Minibinder designs against a Bacillota anti-sigma factor antagonist

The target is an anti-sigma factor antagonist from Bacillota.

Target sequence: MLEIENNCGESASCLKLIGELDISTVEKFRASIEKVPETIAEVDLDFSGLEFVDSTGIGSLVQVMNQMKAQDKKVMVKGISKEIYEVFVRLGIPELMGQGHFECSGN

Starting binder sequence: AEGARESLNFLRFLFNRFLAAGGKDEGMRETLIILVRNMIAYATRMIRTEKDPKERREYKSLRTQFIQLLRDIQS

A model of the two together, with the target as the first chain:
């Protein structure tokens, strides 16, 4: 189950992901990204409610972040738990995407 | 089966990065093993429960490819 809360301002949008980002939910995640208006210059992905990711979920995040960069949008992943971030680090995800795009809980 | 195909492609990409970095990061190796094993389990469940014979054949093919990837990571 994945719920997405969207708080869209004039030039920035924050999408809060609640639950699981996995093979059964990635299509809902992608659909929410498609709805972000073209006028938005900055997208924050709030992971503070995210409890689980699988390989499909991580891959979809990488895809979305690359799409945002190709559209000249700033993208940040915020509030990621230590447990999930450790998985990302072991897989080299922050190194791949740029460490400045990730902000852990308590930062 | 498209989600499983996407996962296979992404896990192969990560394994290639693991090899390019020297193939010595045991933390990354262990994490890749867990993720691939989870996908093998997922494909196994889908083979048993999928009613469309074409989709079932696709899950069988993907499961074989995930198993081979697991062997490559462990070698």
């Amino acid at each position: 189950m994945l719920e997405i809360e969207n708080n869209c301002g004039e030039s920035a949008s924050c999408l809060k992901l609640i639950g699981e980002l996995d093979i059964s939910t990635v299509e809902k995640f992608r659909a929410s990204i498609e709805k972000v208006p073209e006028t938005i210059a900055e997208v924050d992905l709030d992971f503070s409610g995210l409890e689980f990711v699988d390989s499909t979920g991580i891959g979809s995040l990488v895809q979305v972040m690359n799409q945002m960069k190709a559209q000249d949008k700033k993208v940040m992943v915020k509030g990621i738990s230590k447990e999930i971030y450790e998985v990302f680090v072991r897989l080299g995800i922050p190194e791949l995407m740029g460490q400045g795009h990730f902000e852990c809980s308590g930062n | 089966a498209e989600g499983a195909r996407e996962s296979l492609n992404f896990l192969r990409f990560l394994f290639n990065r693991f090899l390019a970095a020297g193939g010595k990061d045991e933390g990354m190796r262990e994490t890749l093993i867990i993720l691939v094993r989870n996908m093998i389990a997922y494909a196994t469940r889908m083979i048993r429960t999928e009613k469309d014979p074409k989709e079932r054949r696709e899950y069988k093919s993907l499961r074989t490819q995930f198993i081979q990837l697991l062997r490559d990571i462990q070698s």

All structures and changes in binding described here are computational predictions, and none has been confirmed by measurement.

S7H + F13Y, made in the starting design, gives a large predicted loss. Both positions are on the binder's first helix, where Ser7 hydrogen-bonds to target Ser55 and Phe13 rests against target Leu96. Histidine may be too bulky for the serine's place, and tyrosine brings a hydroxyl to a hydrophobic contact. The variant cannot be placed reliably on the target, so both explanations are inferences. The starting design remains the working design.

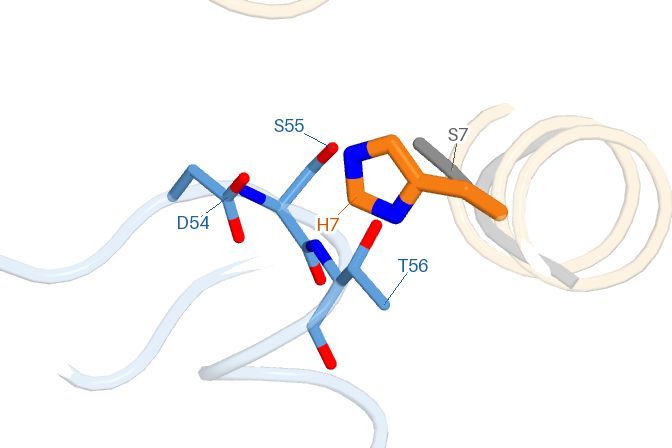
S7H overlaid on the earlier design's pose near target Asp54, Ser55 and Thr56, with the old side chain in gray, the new one in orange and target residues in blue. Throughout, dashed lines are the polar contacts of just the one model drawn; the text follows the consensus of the predictions, so the two can differ.

F13A + L14M is predicted to diminish binding sharply and is not kept. Alanine removes the binder ring that covers target Leu96, while methionine puts a more flexible chain where binder Leu14 meets target Leu91. No dependable binding mode emerges. Weaker hydrophobic packing is a plausible cause, though the two substitutions cannot be separated.

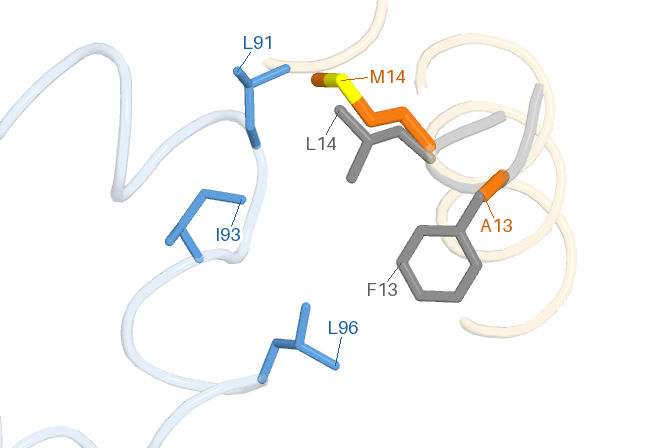
L14M and F13A overlaid on the earlier design's pose, with target Leu91, Ile93 and Leu96.

With E2R + N38Q, the binder is more likely to bind, by the model. Neither original residue has a lasting contact with the target. Arg2, at the start of the first helix, forms a salt bridge with target Glu27, although it also comes near the positive charge of target Arg30. Gln38, on the second helix, only grazes target Asp54. The new charge pair may account for the gain, but it is not tested alone. This becomes the working design.

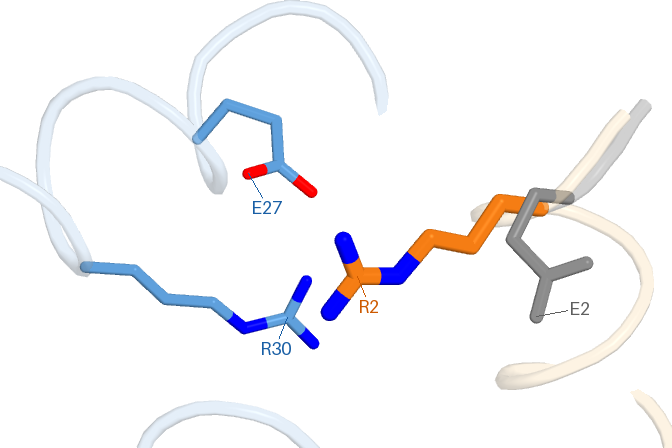
E2R with target Glu27 and Arg30.

G3D + I34R is predicted to be beneficial. Binder Gly3 only brushes target Ile23 and Thr56, whereas Asp3 lies against Ile23 and forms a salt bridge with target Arg30. On the second helix, Arg34 replaces an isoleucine with no regular contact and sits near target Arg90, a pairing of like charges that would not be expected to help. Binder Leu35 also gains contact with target Asp54, and binder Glu6 no longer lies close to the like charge of target Glu27. Asp3 is the more obvious source of the gain, though this is an inference. Both substitutions enter the working design.

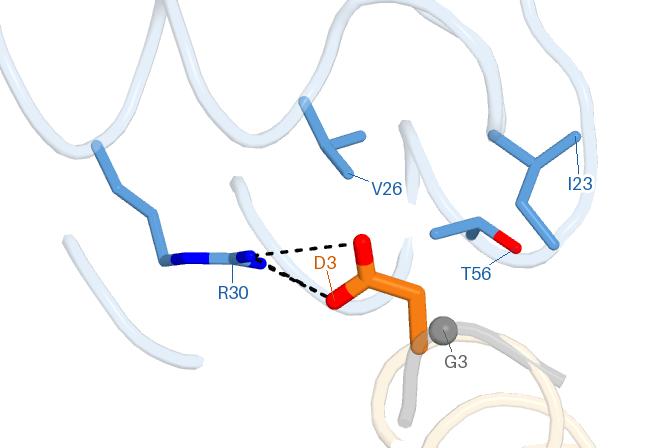
G3D with target Ile23, Val26, Arg30 and Thr56.

M39Q + F66Y is predicted to be neutral. Met39, on the binder's second helix, skims target Ile23, Ser55 and Thr56. Glutamine there hydrogen-bonds to target Asp54 and Ser55, and binder Ser7 adds packing and a hydrogen bond with Thr56. Position 66, on the third helix, stays clear of the target with either ring. The new bonds may only repay the cost of taking polar groups out of water. The working design is unchanged.

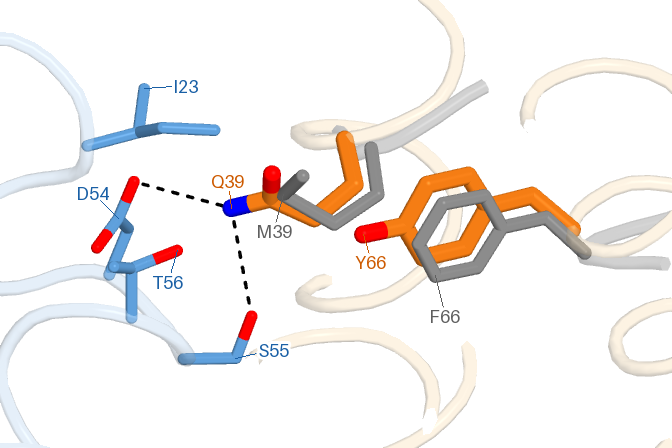
M39Q and F66Y, with target Ile23, Asp54, Ser55 and Thr56.

L11S + T31M makes the binder far less likely to bind, by the model. In the working design, Leu11 on the first helix sits against target Ser55, and Thr31 on the second sits against target Leu91. Serine could leave a gap at the former site and methionine could crowd the latter, but the modelled complex is too uncertain to show either. The pair is dropped.

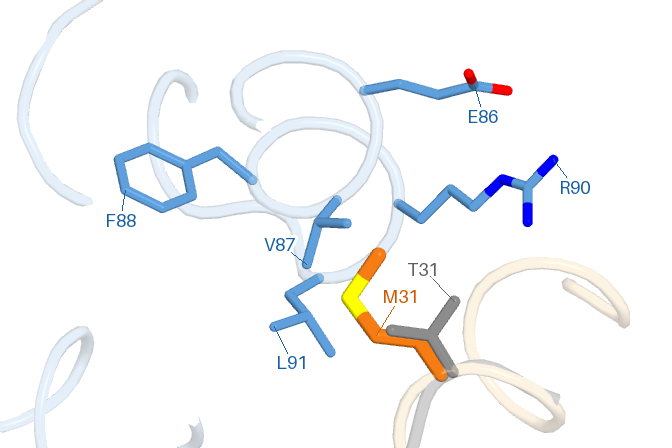
T31M overlaid on the earlier design's pose, with target Val87, Arg90 and Leu91.

R17D + L35K is predicted to be strongly deleterious and is also set aside. Binder Arg17 lays its long side chain against target Leu96, and binder Leu35 fits against target Asp54, Ser55 and Leu91. Aspartate is probably too short to replace the arginine, and lysine would bring a charge into a partly hydrophobic site. The prediction settles on no clear arrangement of the two proteins.

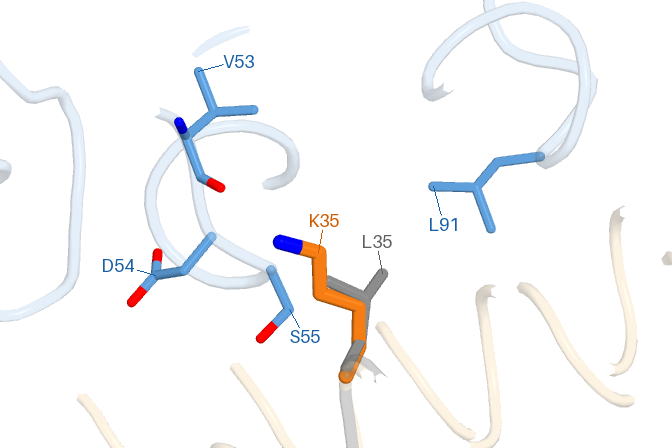
L35K overlaid on the earlier design's pose, with target Asp54, Ser55 and Leu91.

F18Y + M39Q leaves predicted binding about the same. Position 18, on the binder's first helix, has no consistent target contact as phenylalanine or tyrosine. Gln39 now hydrogen-bonds to target Asp54, Ser55 and Thr56, and binder Ser7 settles against Thr56. The added polar contacts again bring no net benefit, and the working design stands.

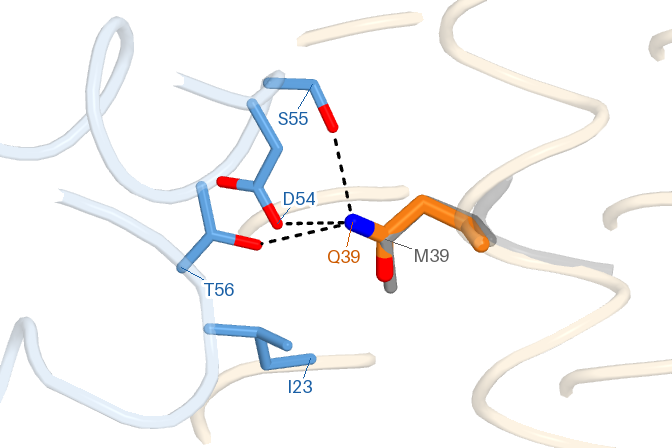
M39Q with target Ile23, Asp54, Ser55 and Thr56.

F10L + M28Q brings a large predicted loss. Phe10, on the binder's first helix, spans target Ile58, Gly59 and Val62, while leucine reaches only Ile58. Glycine has no side chain, so it plausibly leaves a hollow that a flat ring fills well. On the second helix, Met28 contacts target Arg90 and Leu91. Gln28 stays against Arg90 and hydrogen-bonds to its backbone, but gives up Leu91. Binder Asp3 also loses target Ile23. New contacts, including binder Leu14 with target Ile93 and a salt bridge from binder Arg17 to target Glu95, evidently do not compensate. Neither substitution is kept.

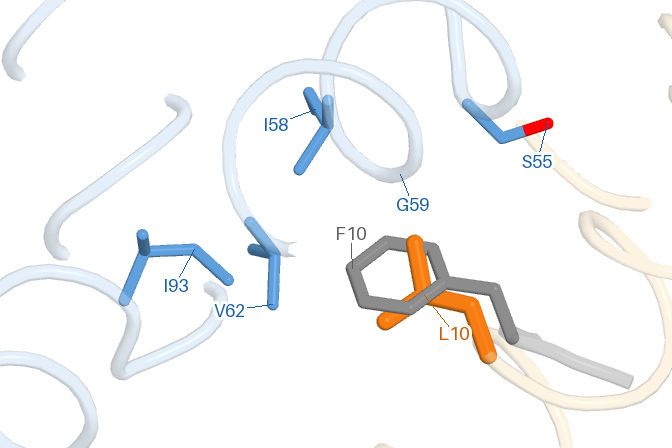
F10L with target Ile58, Gly59 and Val62.

D3E + S7D is predicted to diminish binding greatly. Binder Glu3 still touches target Ile23, but it lacks the salt bridge to Arg30 and lies near the like charge of target Glu27. Binder Asp7 contacts and hydrogen-bonds to both target Ser55 and Thr56, including the Thr56 backbone, while binder Leu35 loses target Asp54. The longer acid at position 3 may misplace its charge, and the new charge at position 7 may be costly to bury. The working design retains Asp3 and Ser7.

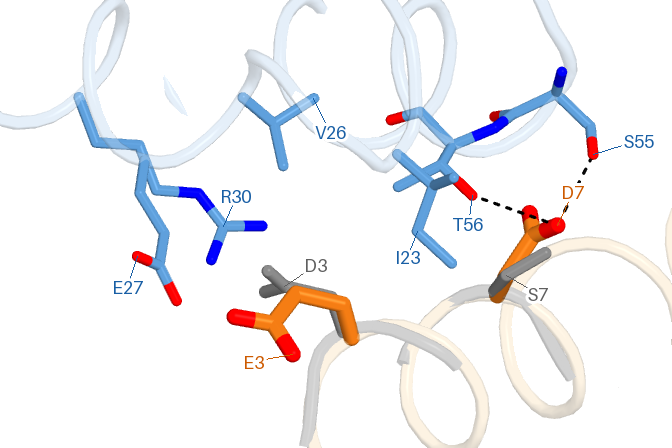
D3E and S7D with target Ile23, Glu27, Arg30, Ser55 and Thr56.

For A4L + M39Q, the predicted effect is neutral. Leu4, on the binder's first helix, makes fuller contact with target Ile23 than alanine does. Gln39 hydrogen-bonds to target Ser55 and Thr56, and binder Ser7 again leans on Thr56. Because M39Q is also neutral with other partners, extra coverage of Ile23 appears to add little. The pair is not adopted.

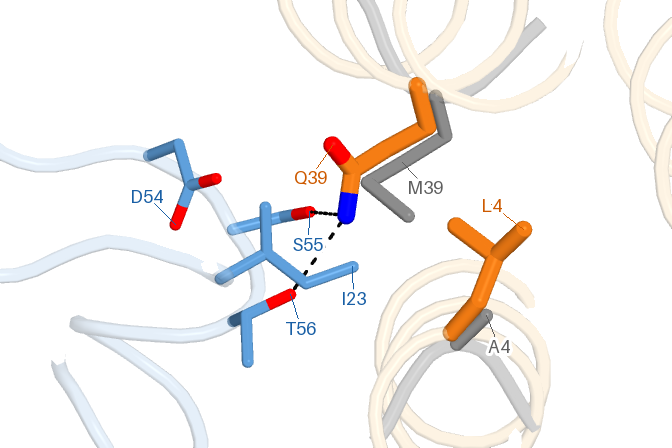
M39Q and A4L with target Ile23, Asp54, Ser55 and Thr56.

L11M + R17D is much less likely to bind, by the model, and is discarded. Binder Met11 preserves the leucine's contact with target Ser55, but binder Asp17 no longer reaches target Leu96. That points to position 17, and the aspartate may also be repelled by nearby target Glu95. A cost from the methionine cannot be excluded.

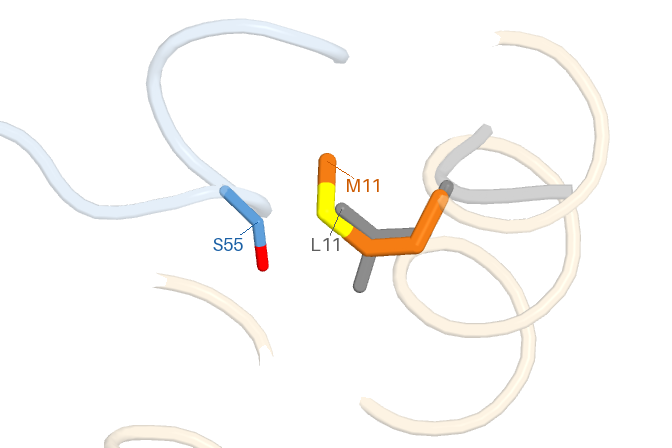
L11M with target Ser55.

F10I + L35M results in a large predicted loss. Binder Ile10 touches only target Gly59, giving up Ile58 and Val62. Binder Met35 keeps the leucine's contacts and adds target Ile58, and binder Leu14 picks up target Ile93. As with F10L, a smaller aliphatic residue covers less of the patch, which suggests that the ring matters, although neither replacement is tested alone. Phe10 and Leu35 stay.

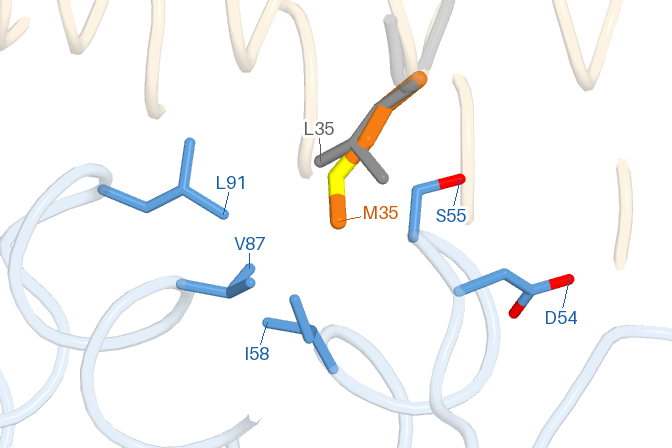
L35M with target Asp54, Ser55, Ile58, Val87 and Leu91.

F18Y + G27D produces no appreciable change in predicted binding. Binder Tyr18 again stays away from the target. On the second helix, Asp27 rests against target Arg90, which the glycine only grazes, but no salt bridge appears despite the opposite charges. This contact seems to be worth little, and the working design is left as it is.

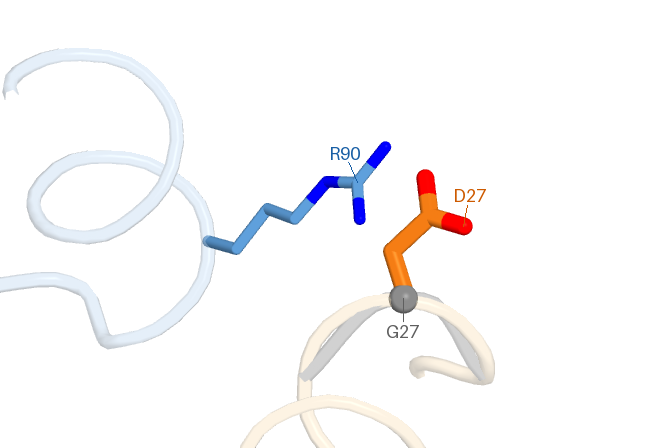
G27D with target Arg90.

S7N + L11S is predicted to be deleterious. Binder Asn7 hydrogen-bonds to target Thr56 as well as Ser55, but binder Ser11 loses the leucine's contact with Ser55. The second helix changes too: Met39 gains target Ile23, while Met28, Leu32 and Leu35 lose target Arg90, Leu91 and Asp54, respectively. The substitutions may alter how the two helices sit on the target. They are not carried forward.

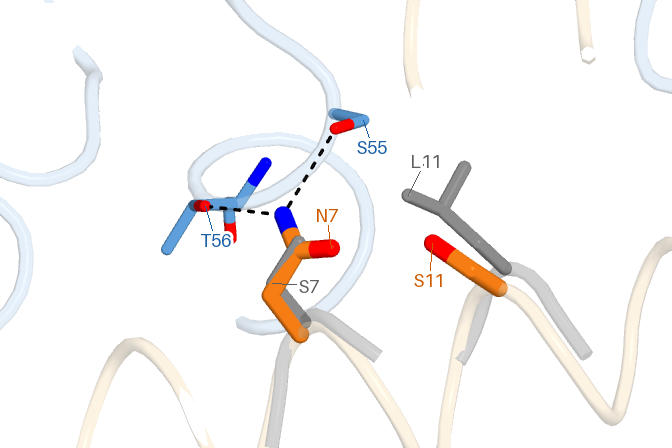
S7N and L11S with target Ser55 and Thr56.

R2Q + L11E gives a predicted loss and is not kept. Binder Gln2 makes no lasting contact, removing the arginine's approach to target Arg30. Binder Glu11 stays against target Ser55 and adds a hydrogen bond to it, and binder Ser7 gains packing and a hydrogen bond with target Thr56. These contacts do not explain the loss. One possibility is that burying a carboxylate in place of leucine costs more than the bonds return.

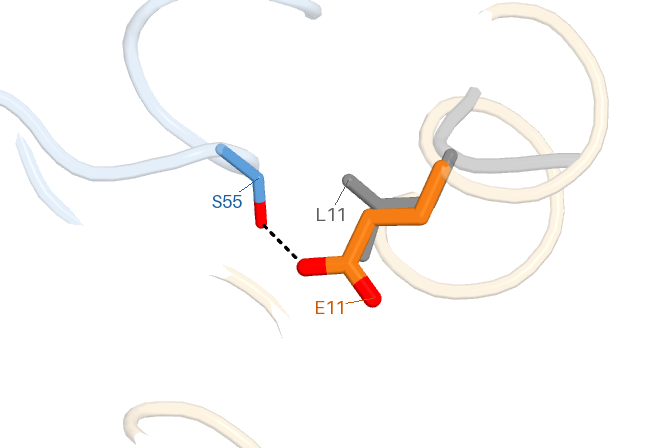
L11E with target Ser55.

R17A + E30D is predicted to diminish binding severely. Binder Ala17 cannot reach target Leu96, and on the second helix Asp30 loses the glutamate's glancing contact with target Arg90. Since that contact is marginal, the missing arginine is the likelier cause, in keeping with the R17D designs. The working design keeps both original residues.

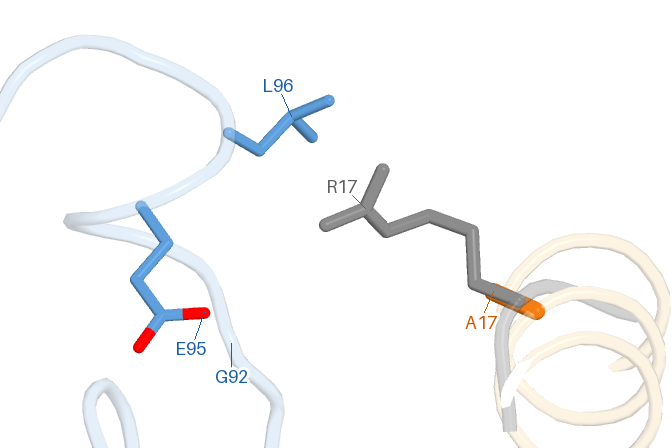
R17A with target Gly92, Glu95 and Leu96.

With R17I + Y42L, the binder is far less likely to bind, by the model. The substitutions shorten the binder side chain that meets target Leu96 and remove the second-helix ring that lies against target Ile23. No trustworthy complex is obtained, so the new contacts are unknown. Isoleucine may lack the arginine's reach or charge, but losing Tyr42 could matter as much. Neither change is retained.

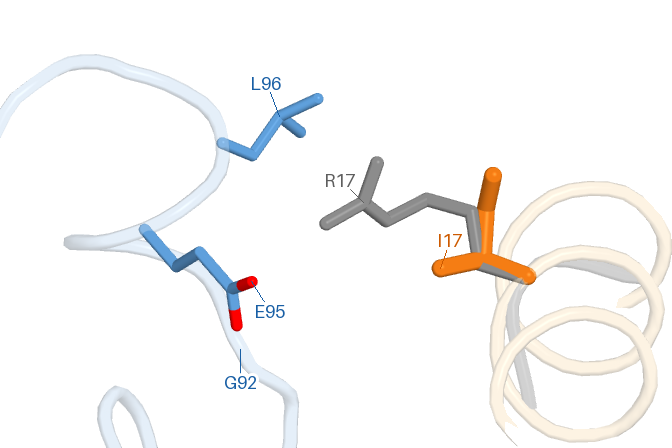
R17I overlaid on the earlier design's pose, with target Gly92, Glu95 and Leu96.

L11S + T31E is predicted to be strongly deleterious. Binder Ser11 keeps only a faint contact with target Ser55. Binder Glu31 maintains the contact with target Leu91, adds Val87 and forms a salt bridge with Arg90, while binder Ser7 comes against target Thr56. Every design with L11S shows a predicted loss, and the losses are larger when Thr31 also changes. Glutamate may therefore carry its own cost beside these hydrophobic residues. The working design is unchanged.

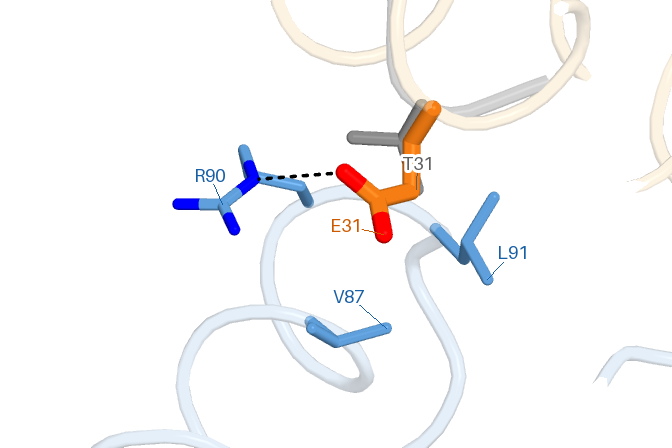
T31E with target Val87, Arg90 and Leu91.

The best design overall carries E2R + G3D + I34R + N38Q. It shows a large predicted gain over the starting design, and its interface is modelled with confidence. In this complex Asp3 pairs with target Arg30, while the earlier salt bridges from binder Glu6 to Arg30 and from binder Arg2 to Glu27 are no longer seen.

Final binder sequence: ARDARESLNFLRFLFNRFLAAGGKDEGMRETLIRLVRQMIAYATRMIRTEKDPKERREYKSLRTQFIQLLRDIQS

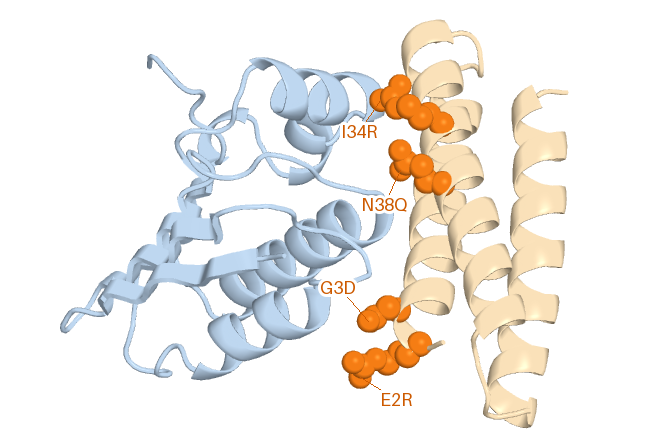
The whole final complex, with the target in pale blue, the binder in pale orange and the side chains that differ from the start as orange spheres.

The predictions favor a binder that covers the target's hydrophobic patches with its first two helices. Binder position 10 appears to need a broad ring over target Ile58, Gly59 and Val62. Binder Leu14, Met28, Thr31, Leu32 and Leu35 gather around target Leu91, where uncharged side chains of these sizes are favored. Target Leu96 is met by Phe13 and the long side chain of Arg17. Target Ser55 suits a small hydrogen-bonding residue at binder position 7 and leucine at position 11. At the edge, the predictions favor Asp3 against target Ile23 and Arg30, with Tyr42 also on Ile23. Because substitutions come in pairs, these preferences are inferred, and the individual worth of Arg2, Arg34 and Gln38 is unresolved.

The predictions argue against shrinking binder positions 10, 11, 13 or 17, adding charge at 7, 11, 31 or 35, and lengthening the acid at 3. The substitutions tried at 4, 18, 27, 39 and 66 are tolerated without predicted benefit. Extra hydrogen bonds to target Asp54, Ser55 and Thr56 bring no predicted gain in these designs, so preserving the hydrophobic fit comes first.